The target was a ferredoxin family protein from Roseibium.

Target sequence: MTLVITSTCIDVKDGICTTVCPVDCIYEGERMFYIHPTECIECGMCESICPVDAIRYADEVEEAQHAFLAINDAAFRDGADTLLEPGGWSKGDEPLKDPPGLATLAEHYLRKDTL

Starting minibinder sequence: SNLAEAIYRIYANALIRYFERRAKEKGKEISSEALSLMDELIRFMRENAIYLFSPEVKKEIRSYEKKIKKLI

A model of the two together, with the target as the first chain:
Amino acid sequence: MTLVITSTCIDVKDGICTTVCPVDCIYEGERMFYIHPTECIECGMCESICPVDAIRYADEVEEAQHAFLAINDAAFRDGADTLLEPGGWSKGDEPLKDPPGLATLAEHYLRKDTL
Amino acid sequence: SNLAEAIYRIYANALIRYFERRAKEKGKEISSEALSLMDELIRFMRENAIYLFSPEVKKEIRSYEKKIKKLI
């Protein structure tokens, strides 16, 4: 399976996870980082080091965060629903476009945080 | 040190499982040539365990990964 980045990364983008990813499968996006679903080898190092606890094993994602399973995958899909295989992230690469639906999810979580 | 050795083992085991999954998805046994490269990769990682996340070491590991993936 894979690891996925969830809501607490949005607009935080700490980025330390990229320094411990042995296959460079964690890509910078506009508002968060995304983990590539087939480049990931499931080593778990990124989950251990994230200071905002944004990262989960896909099979351990809580129900409230399940939308991020699709979000991390969609970040690597083109308009034909083809999985892009960039081959590894380098610092300074052009950020990925945030996938459709991220703005709505971010609004939802931001409202919860302001209560 | 002990931390570098622990991280090396986690990373190496994850790579072995990854290659095994890729071969299984294709209905193939891993060839002797691929196994030889996997062994060479694991030894390289062990020898460089304190530098595993340096750009130079990661680049070399990715080079092995690409060669192995072509063989499975």
């Amino acid at each position: 399976m894979t690891l996925v980045i969830t809501s607490t990364c949005i607009d935080v983008k700490d980025g330390i996870c990229t320094t411990v990813c042995p296959v460079d499968c964690i890509y910078e996006g506009e508002r968060m980082f995304y983990i590539h679903p087939t480049e990931c080898i499931e080593c778990g190092m990124c989950e251990s080091i994230c200071p905002v606890d944004a990262i989960r094993y896909a099979d351990e994602v809580e129900e409230a965060q399940h939308a991020f399973l699709a979000i991390n995958d969609a970040a690597f899909r083109d308009g034909a629903d083809t999985l892009l295989e960039p081959g590894g992230w380098s610092k300074g690469d052009e950020p990925l476009k945030d996938p459709p639906g991220l703005a709505t999810l971010a609004e939802h979580y931001l409202r919860k945080d302001t209560l | 040190s002990n931390l570098a050795e622990a991280i090396y083992r986690i990373y190496a085991n994850a790579l072995i499982r990854y290659f095994e999954r890729r071969a299984k998805e294709k209905g193939k046994e891993i060839s002797s040539e691929a196994l030889s490269l996997m062994d060479e990769l694991i030894r390289f990682m062990r020898e460089n365990a304190i530098y595993l996340f340096s750009p130079e070491v990661k680049k070399e590991i990715r080079s092995y990964e690409k060669k192995i993936k072509k063989l499975i």

All structures and binding outcomes described here were computed, not measured.

The first variant carried Y11F, in the binder's first helix. Y11 lay against target P22, I41 and M45 and hydrogen-bonded to the P22 backbone. The predicted effect was much stronger binding, and this variant became the running best. F11 touched target P22, C43 and M45, while binder R62 gained contact with target D24 and lost a hydrogen bond to G87. This largely nonpolar patch probably suited a ring with no hydroxyl to bury.

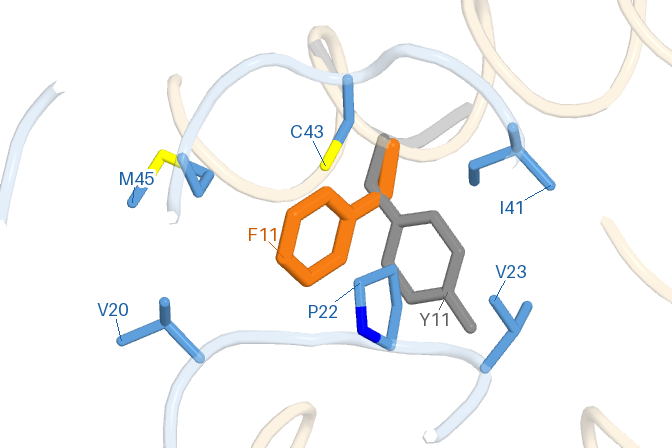
Y11F near target P22, C43 and M45, with the old side chain in gray, the new one in orange and target residues in blue. In every panel, a dashed line is a polar contact in that particular model; only those that persist from model to model count as bonds in the text.

F11Y/F53L restored the tyrosine and changed a binder loop residue that rested on target V20. This variant was predicted to bind worse. Y11 retained the phenylalanine's contacts and hydrogen-bonded to the target's V20 backbone, L53 still reached V20, and binder I10 met target M45. The returning hydroxyl may have been the cost, though the smaller leucine could have contributed.

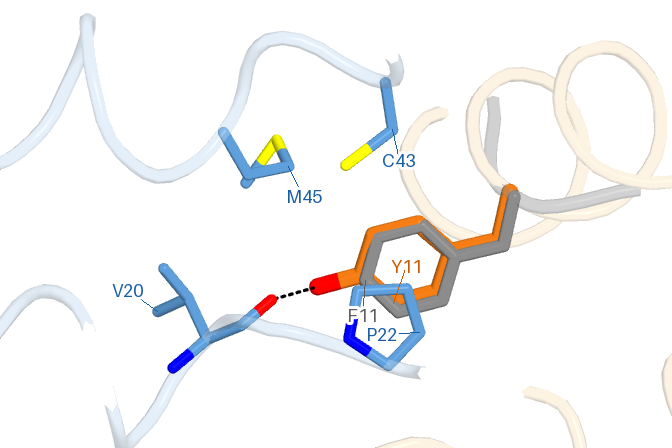
F11Y beside target V20, P22, C43 and M45.

In Y18Q/I61L, the first-helix tyrosine had leaned on target C40 and I41 and hydrogen-bonded to the T38 backbone, whereas I61, in the third helix, only grazed target P22. When both mutations entered the running best, predicted binding weakened sharply. No reliable binding arrangement emerged. Losing the ring's broad surface was a plausible cause, but the two effects could not be separated.

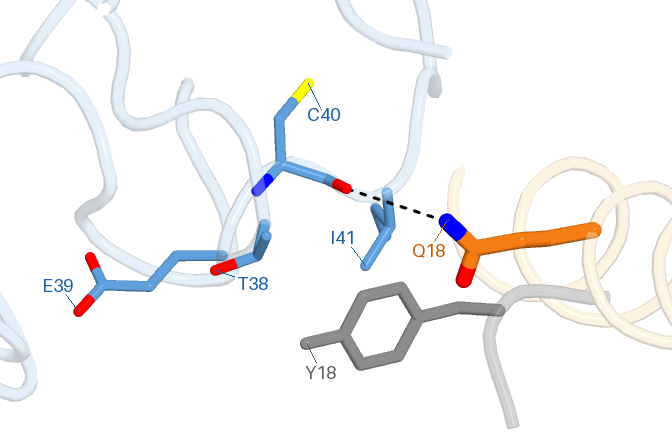
Y18Q with target T38, C40 and I41.

A14L enlarged a first-helix alanine that sat against target I41 and C43. Compared with the running best, it was predicted to reduce affinity greatly. The binder could not be placed with confidence, suggesting that the helix came too close to the target here to admit a leucine.

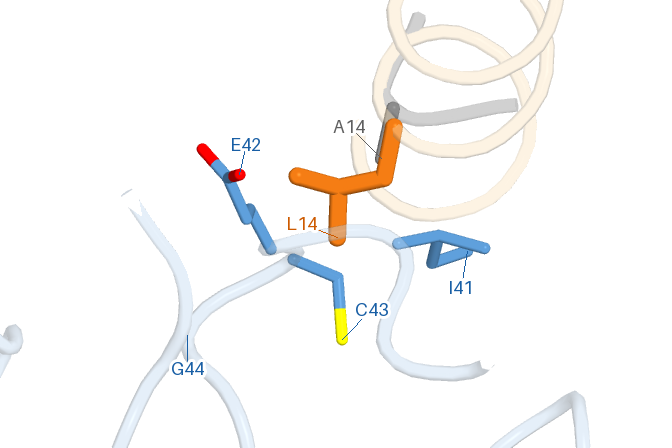
A14L overlaid on the earlier design's pose, near target I41 and C43.

Y18I changed only the tyrosine that met target T38, C40 and I41. Modelled engagement with the target fell steeply, leaving no dependable pose. Isoleucine is hydrophobic, but it presumably could replace neither the flat ring nor the hydroxyl's reach to the target backbone.

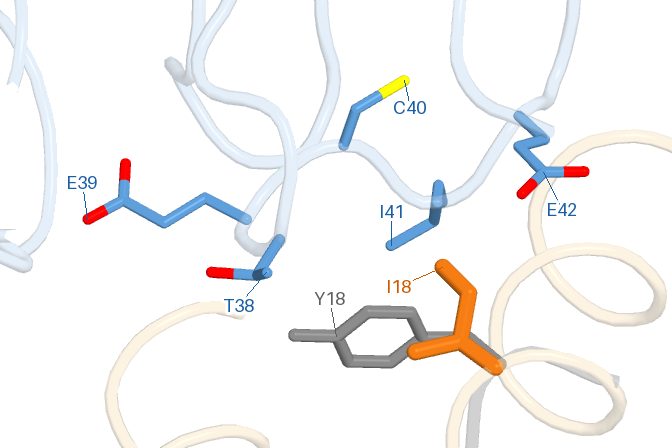
Y18I superimposed on the earlier design's pose, with target T38, C40 and I41.

K58G removed a third-helix side chain that formed a salt bridge with target D24 and hydrogen bonds to the T18 and C21 backbone. The predicted change in binding was a large decrease, and the complex became uncertain. Glycine could supply none of those interactions and may also have loosened the helix.

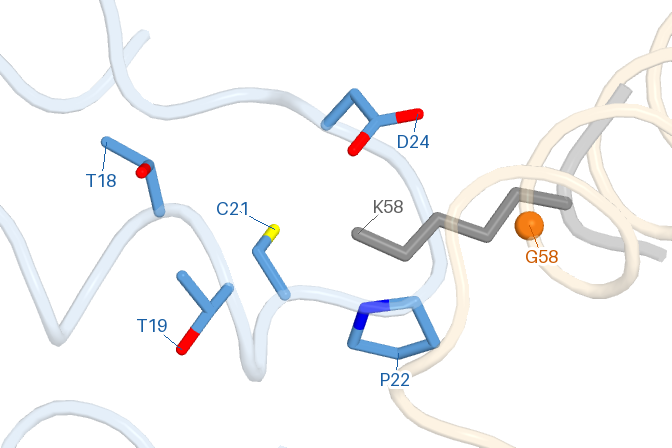
K58G opposite target T18, C21 and D24.

F11L/F53Q replaced the binder's ring on target P22, C43 and M45, along with its ring on V20. The predicted effect was far weaker binding. No trustworthy pose remained. A smaller residue at 11 and a polar one at 53 could each have covered this nonpolar surface less well.

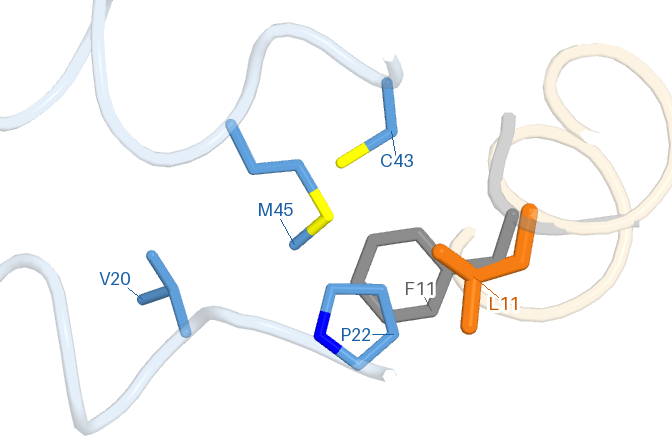
F11L with target P22, C43 and M45.

K58L/I61L put leucines in place of the lysine bonded to target T18, C21 and D24 and the isoleucine at the edge of P22. This variant was modelled as a much poorer binder, with no settled position on the target. Leucine cannot pair with an aspartate or with backbone carbonyls, which may explain the loss, although I61L was not tested alone.

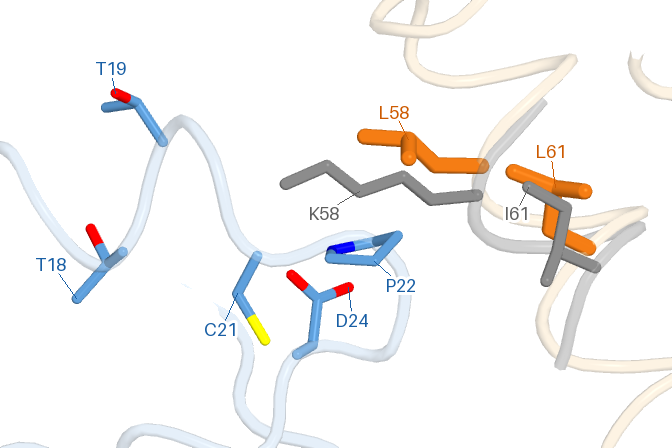
K58L/I61L laid over the earlier design's pose, near target T18, C21, P22 and D24.

R21I/E65F altered a first-helix arginine that formed a salt bridge with target E42 and a third-helix glutamate that brushed target V23. With this pair in the running best, predicted binding was greatly weakened. I21 made no lasting contact, while F65 settled against target V23, E39 and I41. Binder R17 gained a hydrogen bond to the target's E42 backbone, and binder R62 reached G87 and G88. These additions apparently failed to offset the missing salt bridge, or else the bulky F65 carried its own cost.

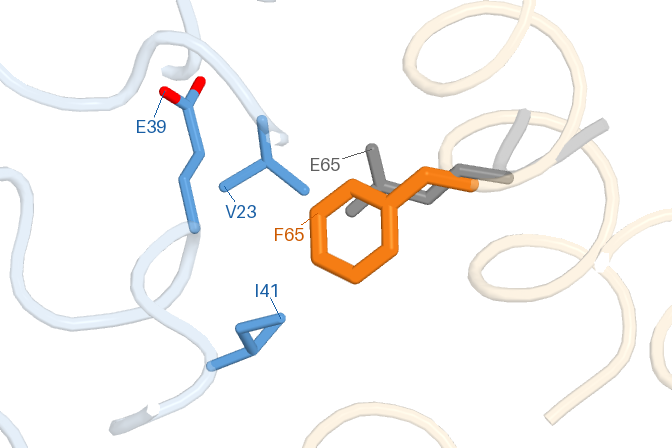
E65F beside target V23, E39 and I41.

R21Q/R62K changed the same partner of target E42, together with a third-helix arginine that lay against target V23 and D24 and formed a salt bridge with D24. The pair was predicted to lower affinity. K62 preserved the arginine's contacts, but Q21 had no persistent partner. That pointed to the lost charge at 21, without clearing R62K of a part in the decline.

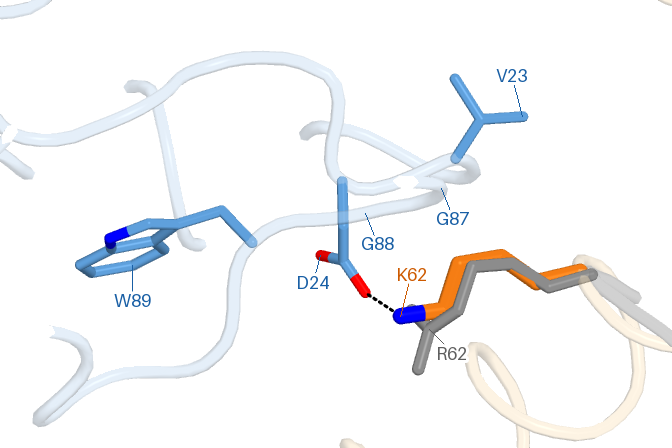
R62K with target V23 and D24.

Y18R put a long, charged side chain where the tyrosine met target T38, C40 and I41. Computed engagement faded severely, and the binder's placement was unreliable. Arginine offers length and hydrogen-bond donors, but its charge and flexibility probably made it a poor substitute for a ring on this nonpolar surface.

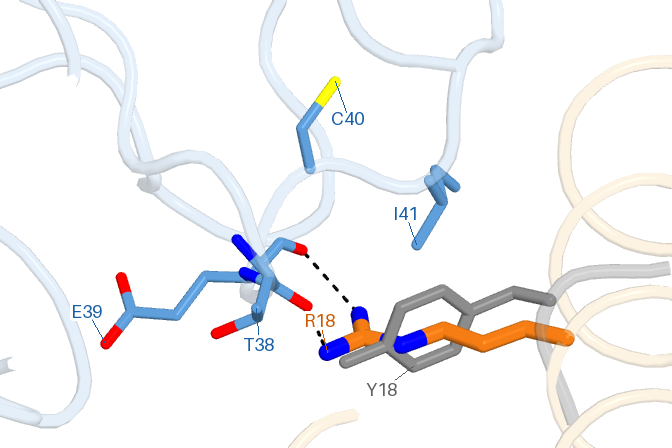
Y18R near target T38, C40 and I41.

L15Q swapped a first-helix leucine resting on target I41 for a polar residue of similar size. The prediction was a large drop in binding, with no convincing complex. An amide against isoleucine would likely give up hydrogen bonds to water and gain little in return.

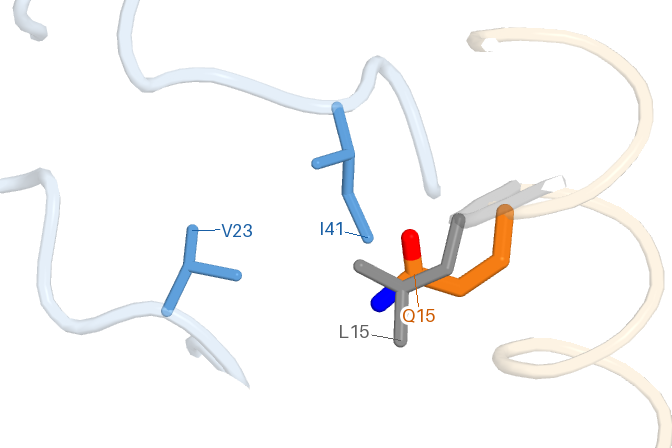
L15Q next to target V23 and I41.

Y18A trimmed the binder's contact with target T38, C40 and I41 to a methyl group. The predicted result was much weaker binding, again without a clear pose. Because alanine favors helices and is too small to crowd the site, the tyrosine's own interactions appeared to be what mattered.

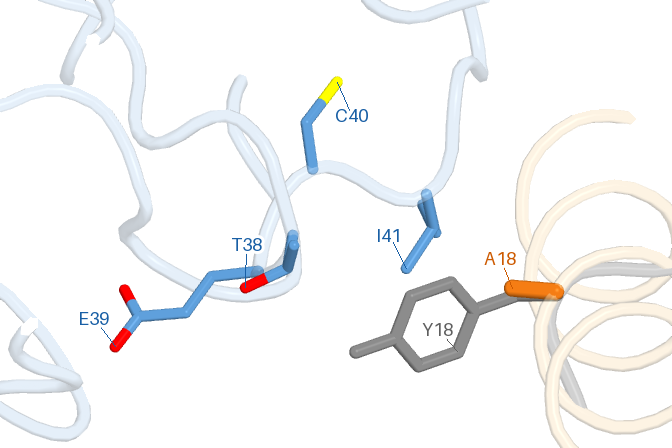
Y18A placed on the earlier design's pose, with target T38, C40 and I41.

K58V introduced a short, branched residue in place of the lysine that reached target T18, C21 and D24. This variant was expected to bind far less well, and no arrangement was well supported. Like glycine and leucine, valine lacked the positively charged tip that this site seemed to need.

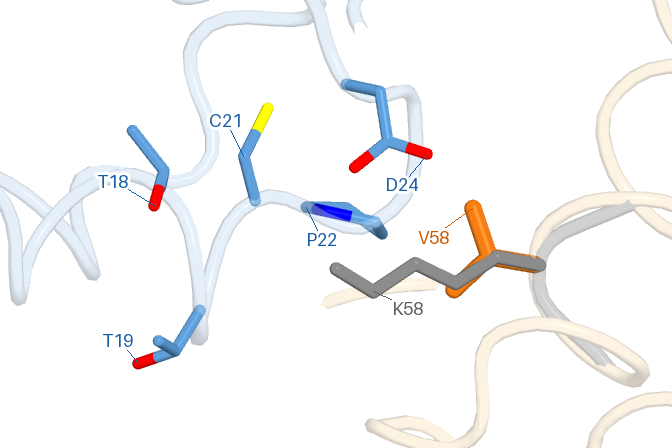
K58V overlaid on the earlier design's pose, facing target T18, C21 and D24.

K58R/E65D changed that lysine at target T18, C21 and D24 and shortened the glutamate that skimmed V23. When the pair was introduced, predicted binding improved greatly, and this variant became the running best, with Y11F retained. R58 kept the lysine's bonds, added a hydrogen bond to the target's T19 backbone and lay against P22 and D24. D65 made no regular contact, while binder R62 hydrogen-bonded to the target's G87 backbone and touched G88. Arginine's broad guanidinium group can serve several acceptors at once, making it a plausible source of the gain, but neither mutation was isolated.

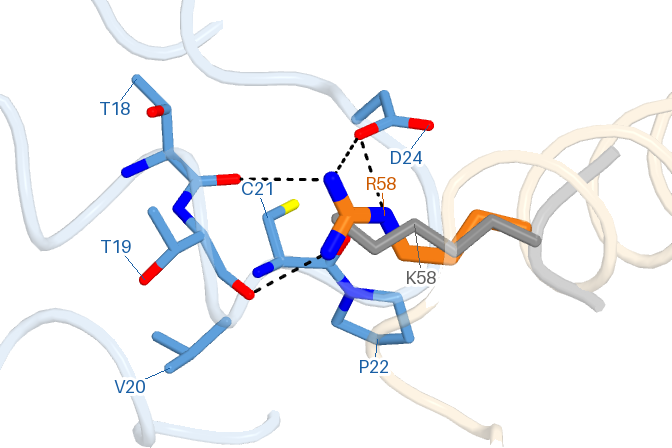
K58R among target T18, T19, C21, P22 and D24.

E33K reversed the charge of a second-helix residue that had no consistent contact with the target. Relative to the new running best, it was predicted to cut affinity sharply. The pose became uncertain, a result that the contacts did not explain.

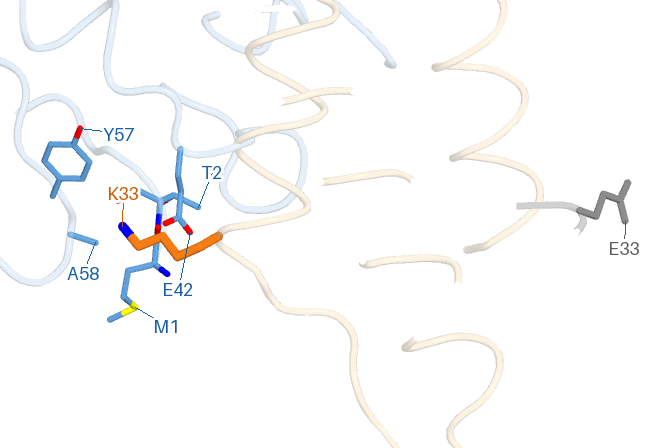
E33K superimposed on the earlier design's pose, with target M1, T2, E42, Y57 and A58.

A14V added a little bulk to the alanine against target I41 and C43. Modelled engagement dropped heavily, and no credible pose was found. Together with A14L, this suggested that even a modest enlargement exceeded the available space.

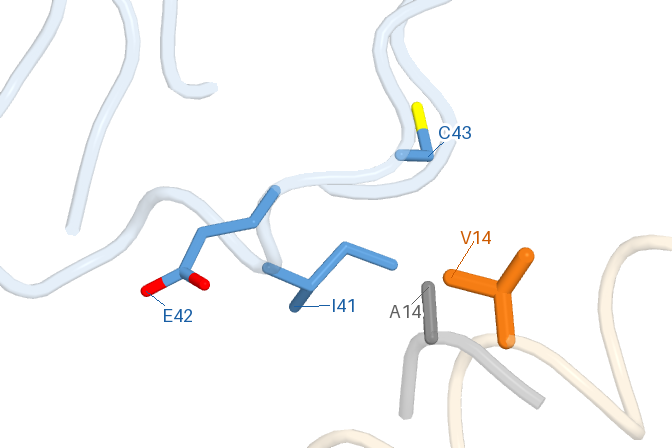
A14V beside target I41, E42 and C43.

L15F placed an aromatic ring where the leucine touched target I41. Predicted binding showed essentially no change, so the running best was kept. F15 reached both V23 and I41 on the target, and binder I10 touched target C43, but binder R62 lost contact with G88. In light of L15Q, nonpolar character seemed more important here than exact shape.

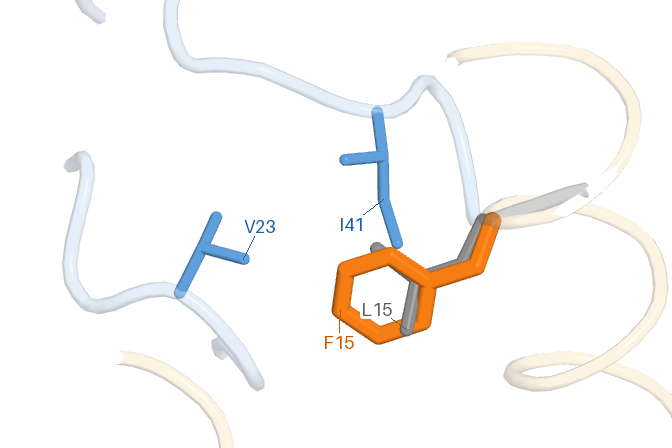
L15F with target V23 and I41.

D39E/A49L changed a second-helix residue and a loop residue of the binder, neither in sustained contact with the target. Binding was predicted to be neither stronger nor weaker, and the mutations were not carried forward. Both new side chains stayed off the interface, which probably explained the tolerance, although binder R58 lost its hydrogen bond to target T18.

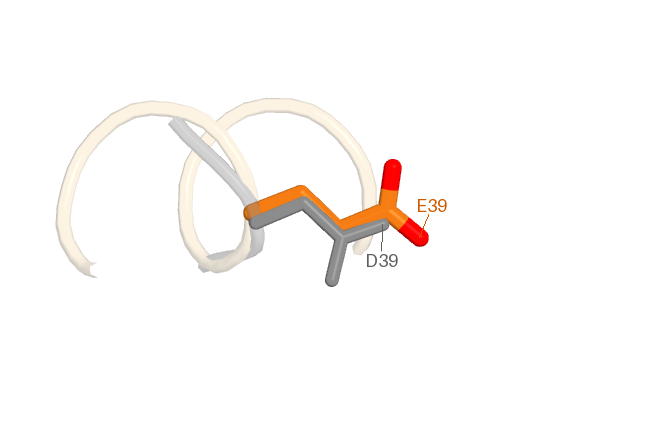
D39E, with no target residue close enough to be drawn.

The best design overall was Y11F/K58R/E65D. It had a confidently modelled interface and was predicted to bind far better than the starting minibinder.

Final sequence: SNLAEAIYRIFANALIRYFERRAKEKGKEISSEALSLMDELIRFMRENAIYLFSPEVRKEIRSYDKKIKKLI

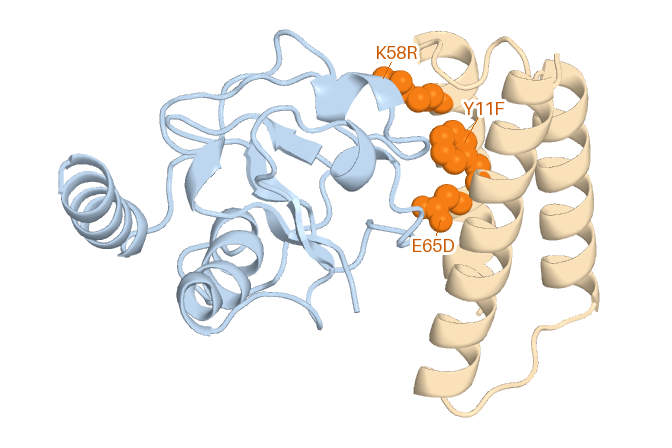
The whole final complex, with the target in pale blue, the binder in pale orange and side chains that differ from the start as orange spheres.

For this target, the predictions favored a closely fitted nonpolar face on the binder's first helix. That meant phenylalanine at 11 against target P22, C43 and M45, a small alanine at 14 against I41 and C43, and leucine or phenylalanine at 15 on I41. At 18 they favored tyrosine, which both covered target C40 and I41 and hydrogen-bonded to the T38 backbone. Binder F53 extended the nonpolar contact to target V20, though its contribution was never isolated.

Around this face, the predictions favored positive charges. Binder position 58 needed a long, basic side chain for target D24 and the backbone of T18, T19 and C21, with arginine, accompanied by D65, faring best. Binder R62 also paired with target D24, and binder R21 with target E42, although both were changed only in double mutants. The predictions argued against added bulk at 14, a polar residue at 15, replacing the tyrosine at 18, and removing the charge at 58 or, less certainly, at 21. They also disfavored lysine at 33, a reminder that a position outside the modelled interface was not necessarily free to vary.